# Designing a minibinder for a Brachyspira VRR-NUC domain protein

The target is a VRR-NUC domain protein from Brachyspira, and the sequence used here may be just one domain of it.

Target: MTSVDFDSLLKNIEIEQRDPQPLKESDVQALVFKYLENRDLDNHPSLSGIKAKSWGQIKLMKSQSIRKGHPDLMIEEPAGKYQMLYLELKKIGGRLDEYQIAWLKRHIAKGHACSVSYGYYDAIYKIEKYLQGEPIIWEEK

The site takes in a short N-terminal helix, the long loop after it, a helix bearing several charged residues, and a tyrosine-rich helix near the C-terminus. The binder has 66 residues and three helices.

Starting design: QITLRELRDLLVESIDEAIAEAREKGSPVYRPLRALRKSIGEQEEKRPMSSYEMEVAINLFKRYLQ

All structures and effects described here come from a prediction model and may not reflect real binding. Each trial applies two mutations together to the working design, the best one so far, so neither is tested alone. Residues belong to the binder unless marked as the target's.

## The target's long loop

Trial 1 changes Glu17 to Ile and Ser50 to Ile. Glu17, in helix 1, has no stable contact, while Ser50, just before helix 3, rests against target Asp19 and Pro20. Predicted affinity is much lower, and the binder finds no reliable placement. A bulky, nonpolar isoleucine may fit poorly beside the aspartate, or disturb the start of helix 3.

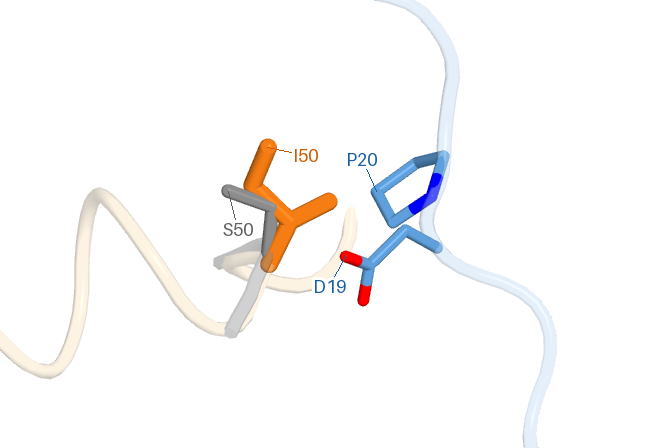
Ser50 to Ile, overlaid on the earlier pose beside target Asp19 and Pro20, with the old side chain gray, the new one orange and target residues blue. Each close-up shows one of several predicted models, with close polar atoms joined by dashes; a bond that most other predictions lack is treated as absent in the text.

In trial 2, Leu4 goes to Val and Leu36 to Glu. Leu4, in helix 1, contacts target Ile13 and Gln17, and Leu36, in helix 2, only grazes target Tyr35 and Tyr121. Predicted binding is greatly reduced, with no dependable model of the complex. Valine has less reach than leucine, and glutamate may put a charge where the binder needs a hydrophobic group.

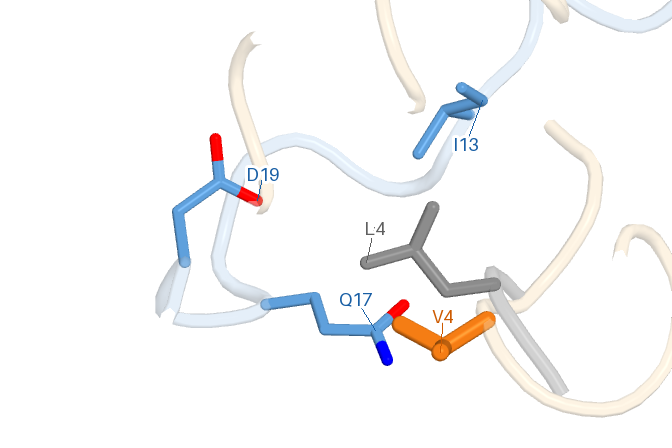
Leu4 to Val, overlaid on the earlier pose near target Ile13, Gln17 and Asp19.

Trial 3 pairs Ile2 to Asn with Glu17 to Leu. Ile2 lies against target Leu9 and Ile13 and makes backbone hydrogen bonds with target Asn12 and Glu14; Glu17 is free of lasting contacts. The variant has lower predicted affinity and an uncertain pose. Asparagine could keep the backbone bonds, but probably makes a poor partner for those two hydrophobic side chains.

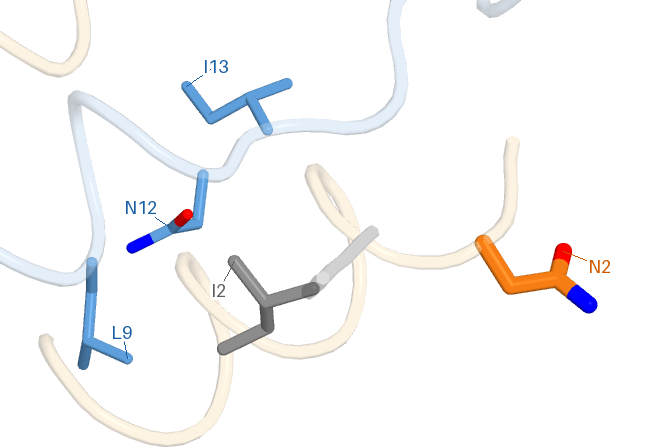
Ile2 to Asn, overlaid on the earlier pose with target Leu9, Asn12 and Ile13.

## The middle and margins of the site

Trial 4 takes Lys46 to Asn and Glu55 to Thr. Lys46, at the end of helix 2, runs along target Leu23 and Leu31 and forms a salt bridge with target Asp27. Glu55, in helix 3, touches target Leu10. Predicted binding is reduced, and the placement becomes unreliable. Both replacements are shorter and uncharged, so lost reach and the missing salt bridge are plausible causes.

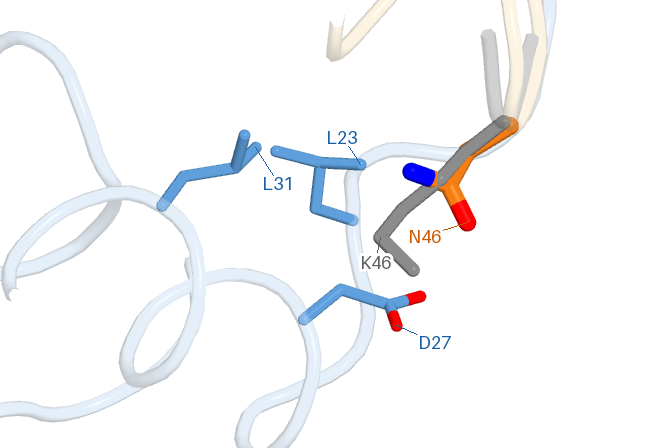
Lys46 to Asn, with target Leu23, Asp27 and Leu31.

Gln43 to Leu and Phe61 to Arg make up trial 5. Gln43, in helix 2, sits among target Leu23, Leu31, Tyr120 and Tyr121, hydrogen bonding to the last. Phe61, in helix 3, meets target Phe6. Predicted affinity is far lower, and no clear pose emerges. Leucine cannot supply the side-chain hydrogen bond, and arginine brings charge to an aromatic contact; either could be costly.

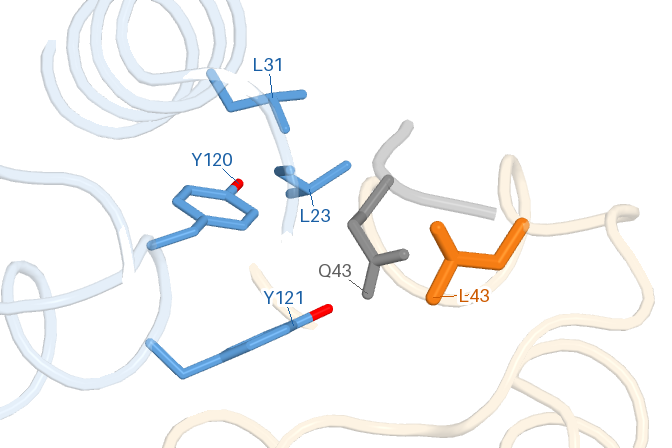
Gln43 to Leu, overlaid on the earlier pose among target Leu23, Leu31, Tyr120 and Tyr121.

Trial 6 changes Gln1 to Met and Asn59 to Arg. Gln1 touches target Glu14, while Asn59, in helix 3, has no steady partner. Predicted binding is improved, and this becomes the working design. Met1 touches both target Asn12 and Glu14, and Arg59 reaches target Tyr125, whose ring suits a long side chain with a flat, charged tip. These additions may outweigh losses elsewhere, including the hydrogen bond from Arg63 to target Gln132.

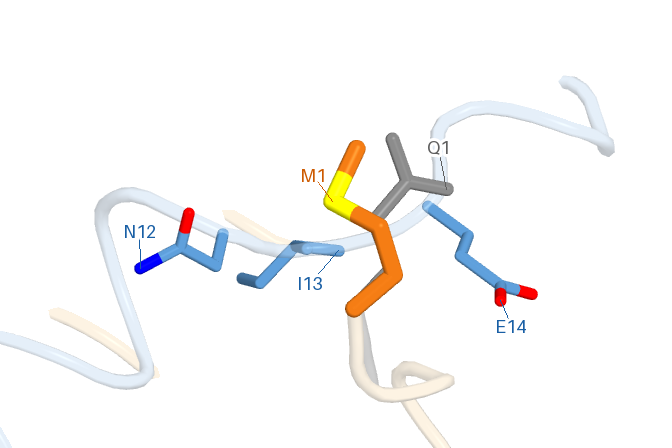
Gln1 to Met, beside target Asn12, Ile13 and Glu14.

Trial 7 makes Leu7 to Val and Leu11 to Ala, both in helix 1. Leu7 nestles among target Phe6, Leu9, Leu10 and Ile13, and Leu11 also touches target Phe6. The result is a much lower predicted affinity, with no trustworthy pose. Shrinking both leucines probably leaves this hydrophobic patch poorly covered.

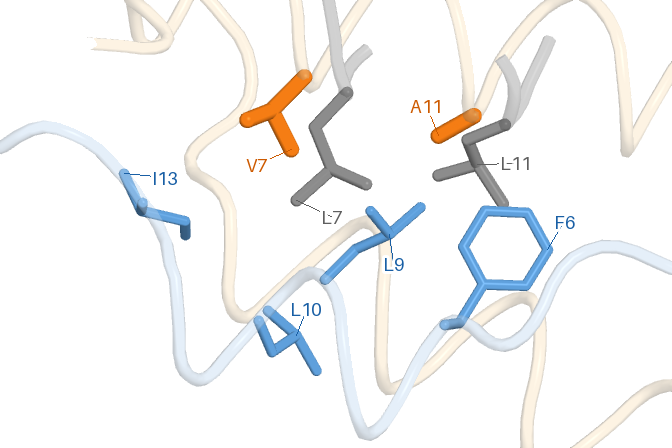
Leu7 to Val and Leu11 to Ala, overlaid on the earlier pose against target Phe6, Leu9, Leu10 and Ile13.

In trial 8, Lys46 goes to Leu and Leu60 to Ile. Lys46 holds the salt bridge to target Asp27, and Leu60, in helix 3, lies on target Tyr121, Ile124, Tyr125 and Glu128. Predicted binding is sharply reduced, and the model cannot settle on a placement. Besides the lost charge pair, shape may matter: isoleucine is the same size as leucine but branches closer to the backbone.

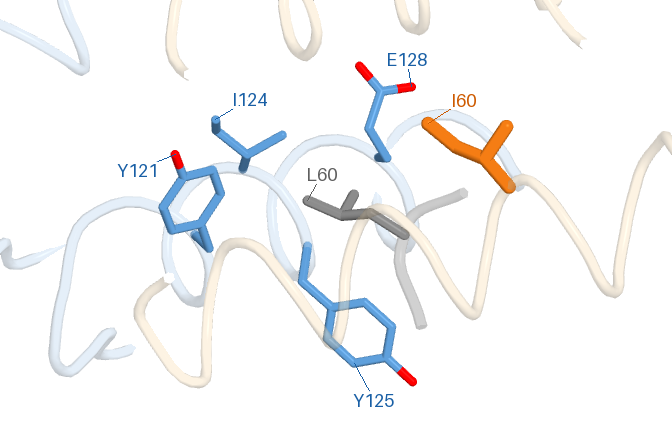
Leu60 to Ile, overlaid on the earlier pose with target Tyr121, Ile124, Tyr125 and Glu128.

## Along the binder's second helix

Trial 9 combines Glu21 to Tyr with Lys38 to Ala. Glu21, in helix 1, just brushes target Met1, and Lys38 leans on target Asn38. Predicted affinity is lower. Tyr21 finds no stable partner, and Ala38 hardly reaches the asparagine. Contacts gained elsewhere, such as Ala35 with target Asn38, apparently do not compensate.

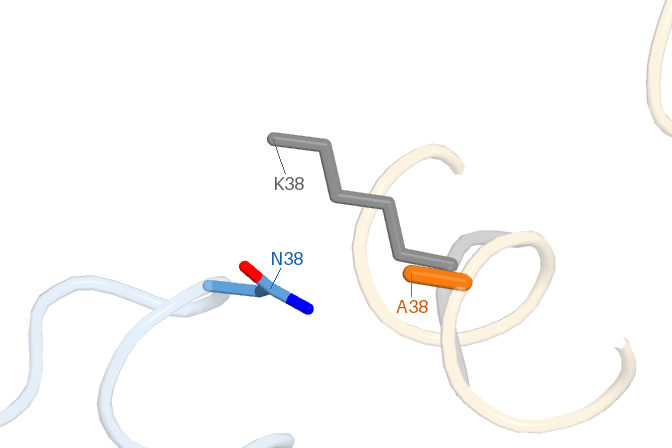
Lys38 to Ala, opposite target Asn38.

Trial 10 changes Thr3 to Asp and Glu42 to Ile. Thr3 lightly touches target Glu14, while Glu42 lies against target Lys34. Here predicted binding is reduced. Asp3 puts a negative charge close to target Glu14, which is likely repulsive. Ile42 contacts target Leu31 in place of the lysine, and neighboring Gln43 loses its contacts with target Leu31 and Tyr120.

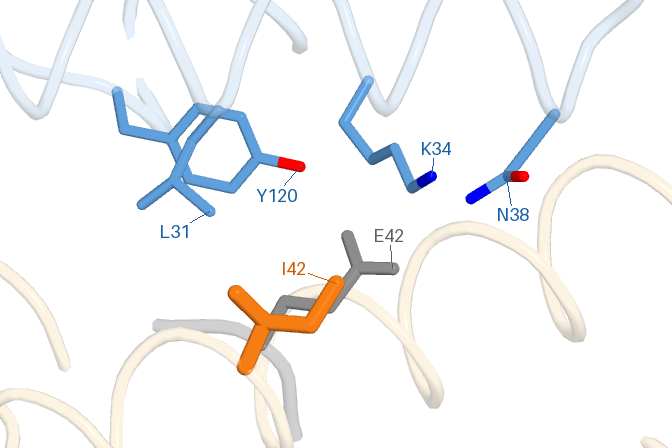
Glu42 to Ile, with target Leu31, Lys34, Asn38 and Tyr120.

Glu24 to Arg and Gln43 to His come together in trial 11. Glu24, in helix 1, has no lasting contact. Gln43 now touches target Leu31, Tyr120 and Tyr121 and hydrogen bonds to the last. Predicted affinity is much higher, and both mutations enter the working design. His43 keeps the hydrogen bond and packs against target Leu23 and Tyr121, while Leu4 and Pro48 gain contact with target Pro20, and Leu36 with target Tyr121. A polar ring may suit this spot by offering both flat surface and the bond that leucine cannot make. Arg24 has no steady partner, though an indirect contribution is possible.

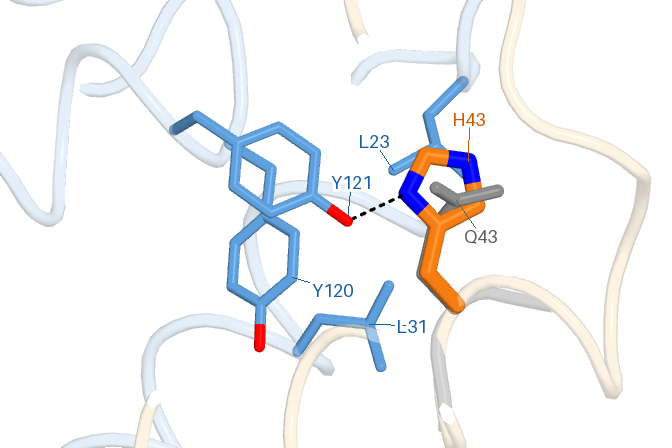
Gln43 to His, among target Leu23, Leu31, Tyr120 and Tyr121.

Trial 12 takes Leu4 to Ile and Glu42 to Thr. Leu4 currently rests on target Pro20, and Glu42 on target Lys34. Predicted binding is greatly reduced. Ile4 contacts target Ile13 instead, Thr42 shifts to target Leu31, and Pro48 also leaves target Pro20. As in trials 2 and 10, an early-branching side chain may be a poor substitute at either position, and glutamate's charge probably suits the nearby lysine.

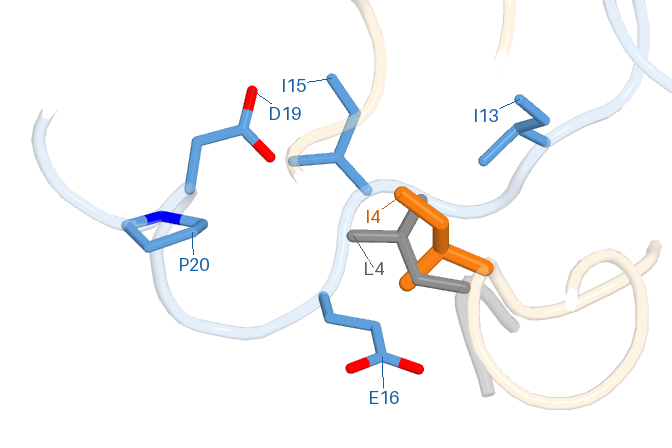
Leu4 to Ile, near target Ile13, Ile15, Glu16, Asp19 and Pro20.

Trial 13 pairs Lys46 to Leu with Ala57 to Pro. Lys46 touches target Leu31 and bridges to target Asp27, and Ala57, within helix 3, touches target Tyr121. The variant's predicted affinity is far lower. Both new residues keep their neighbors, but the salt bridge is gone, as is Ile2's backbone bond to target Asn12. Proline, lacking a backbone amide hydrogen, may also strain the helix.

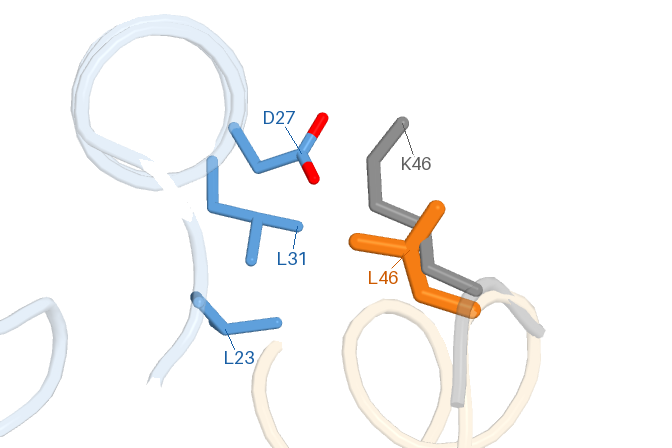
Lys46 to Leu, with target Leu23, Asp27 and Leu31.

## Around target Asn38 and the binder's C-terminus

In trial 14, Lys38 goes to Arg and Tyr64 to Val. Lys38 contacts target Asn38, and Tyr64, near the end of helix 3, contacts target Glu128. Predicted binding is improved, so the working design takes on both. Arg38 adds a hydrogen bond to the asparagine. Val64 fits against target Tyr125, Glu128 and Lys129, and its backbone hydrogen bonds to target Gln132, perhaps because a smaller side chain lets the helix end sit closer. Either gain could offset the loss of Arg63's salt bridge to target Glu134.

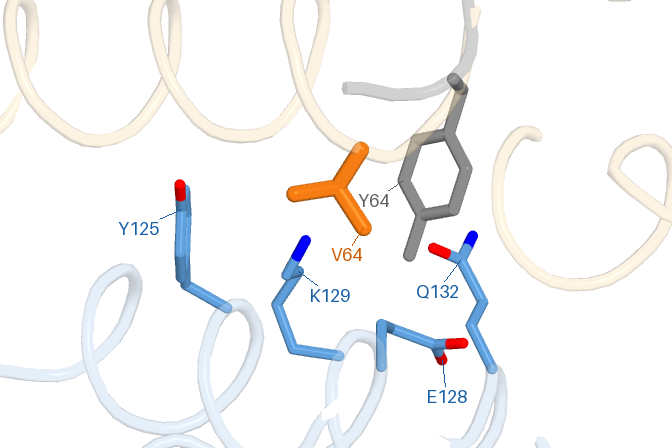
Tyr64 to Val, with the old binder overlaid on the new pose beside target Tyr125, Glu128, Lys129 and Gln132.

Trial 15 changes Val29 to Ser and Arg38 to Met. Val29, in helix 2, has no stable contact, while Arg38 hydrogen bonds to target Asn38. Predicted affinity is much lower. Ser29 has no partner either, and Met38 touches the asparagine without bonding to it. Leu4 and Pro48 also come away from target Pro20. Length without a polar tip seems insufficient at position 38, though Ser29 could be affecting the fold.

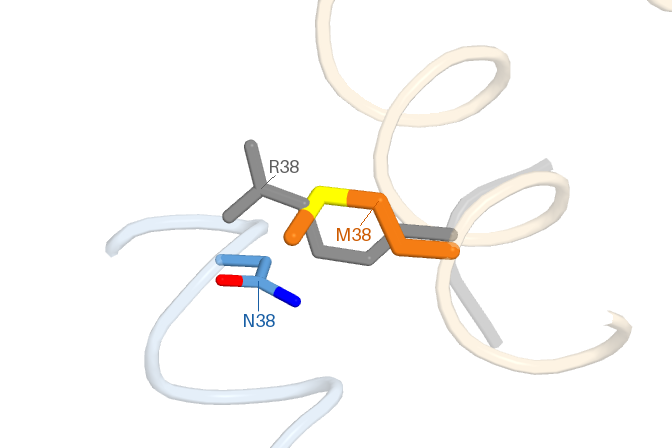
Arg38 to Met, opposite target Asn38.

Ser14 to Ile and Arg38 to Ser form trial 16. Ser14, in helix 1, touches target Phe6, and Arg38 is again bonded to target Asn38. Predicted binding is strongly reduced. Ile14 contacts target Val4 as well as Phe6, but Ser38 scarcely reaches its partner, and the two contacts with target Pro20 vanish again. Together with the alanine and methionine variants, this suggests that position 38 needs both reach and a hydrogen bond donor.

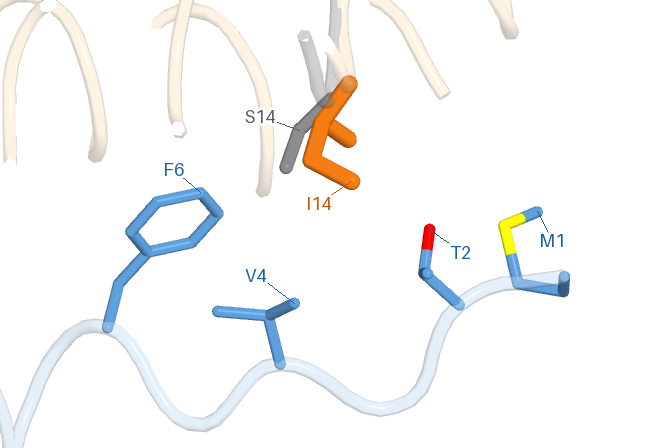
Ser14 to Ile, near target Met1, Thr2, Val4 and Phe6.

## Around target Leu9 and Ile92

Trial 17 makes Leu7 to Phe and Tyr52 to Asn. Leu7 lies on target Phe6, Leu9 and Ile13, and Tyr52, early in helix 3, on target Ile92. A far lower predicted affinity follows. Phe7 trades target Ile13 for Leu10, Asn52 has no steady contact, and Leu4 and Pro48 lose target Pro20. The ring may shift helix 1, while asparagine is probably too small and polar to cover the isoleucine.

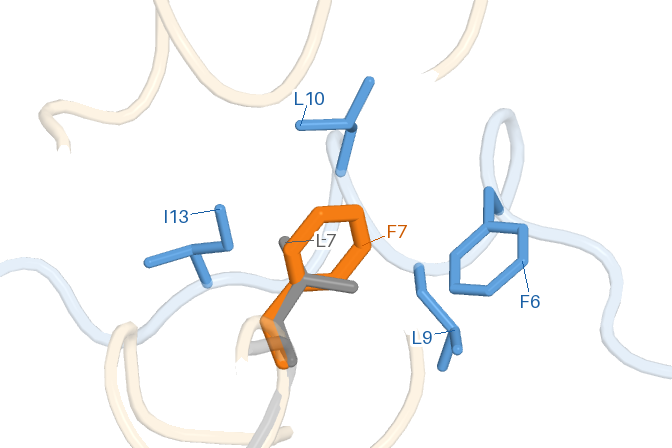
Leu7 to Phe, against target Phe6, Leu9, Leu10 and Ile13.

Trial 18 takes Ile2 to Val and Leu60 to Ile. Ile2 touches target Leu9 and pairs its backbone with target Asn12 and Glu14, while Leu60 sits on target Ile124 and Tyr125. Predicted binding is greatly reduced, leaving no reliable pose. Both mutations are chemically mild, so these spots may demand a close fit. Ile60 also appeared in trial 8, which makes it a suspect without isolating it.

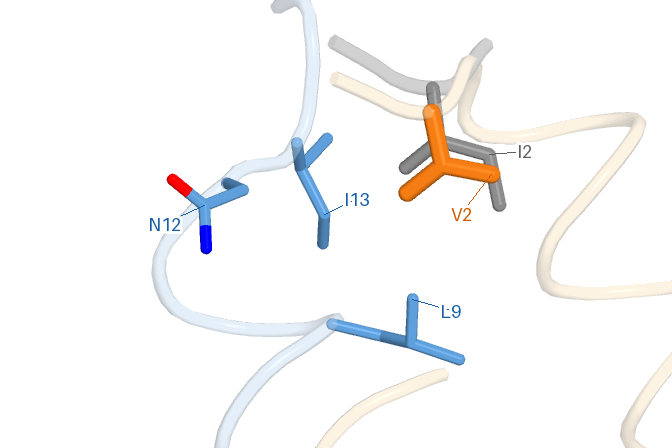
Ile2 to Val, with target Leu9, Asn12 and Ile13.

In trial 19, Lys46 goes to Tyr and Glu53 to Lys. Lys46 contacts target Leu31 and pairs with target Asp27. Glu53, in helix 3, touches target Pro22, Ile92 and Tyr121 and hydrogen bonds to the backbone of target Leu23. Predicted affinity is much lower, and the pose is uncertain. Tyrosine cannot form the salt bridge, and lysine's tip cannot accept a hydrogen bond as glutamate's does, so two polar links are probably lost.

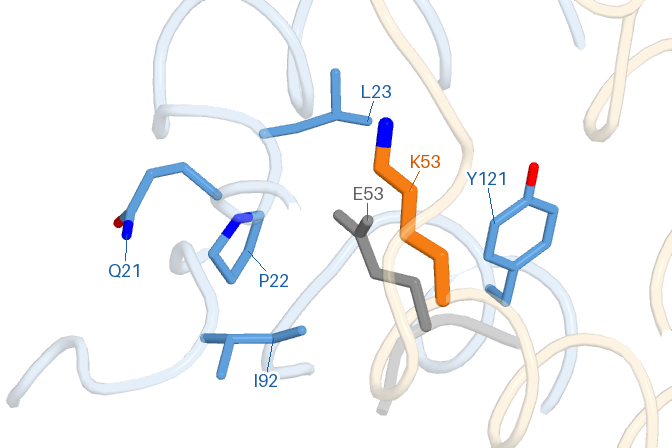
Glu53 to Lys, overlaid on the earlier pose among target Gln21, Pro22, Leu23, Ile92 and Tyr121.

## The whole interface

The best design is the one from trial 14. It carries Gln1 to Met, Glu24 to Arg, Lys38 to Arg, Gln43 to His, Asn59 to Arg and Tyr64 to Val. Its predicted affinity is much higher than the starting design's, and its interface is modelled with confidence.

Final design: MITLRELRDLLVESIDEAIAEARRKGSPVYRPLRALRRSIGEHEEKRPMSSYEMEVAIRLFKRVLQ

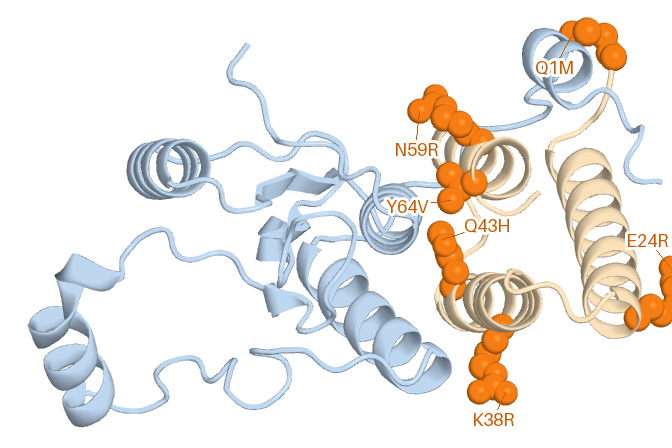
The whole final complex, with the target pale blue, the binder pale orange and side chains that differ from the start as orange spheres.

The predictions favor close hydrophobic packing in two regions, though the paired mutations leave each position's share uncertain. Target Phe6, Leu9, Leu10 and Ile13 are covered by Ile2, Leu7, Leu11, Ile58 and Phe61, with Leu4 on nearby target Pro20. Target Tyr121 is surrounded by Leu36, Ile40, His43, Val56 and Ala57, and farther along that helix target Tyr125 takes Arg59, Leu60 and a compact Val64. Tyr52 provides a ring against target Ile92.

Among these contacts, the predictions favor well-placed polar groups: a hydrogen bonding ring at 43 for target Tyr121, a long donor at 38 for target Asn38, lysine at 46 for target Asp27, and glutamate at 42 and 53 for target Lys34 and the backbone of target Leu23. They also keep Ile2's backbone pairing with the target's loop.

The models suggest avoiding removal of those polar groups, an acidic residue beside target Glu14, and proline within helix 3. They also discourage resizing or rebranching the side chains at 2, 4, 7 and 60, where even conservative substitutions come with reduced predicted binding.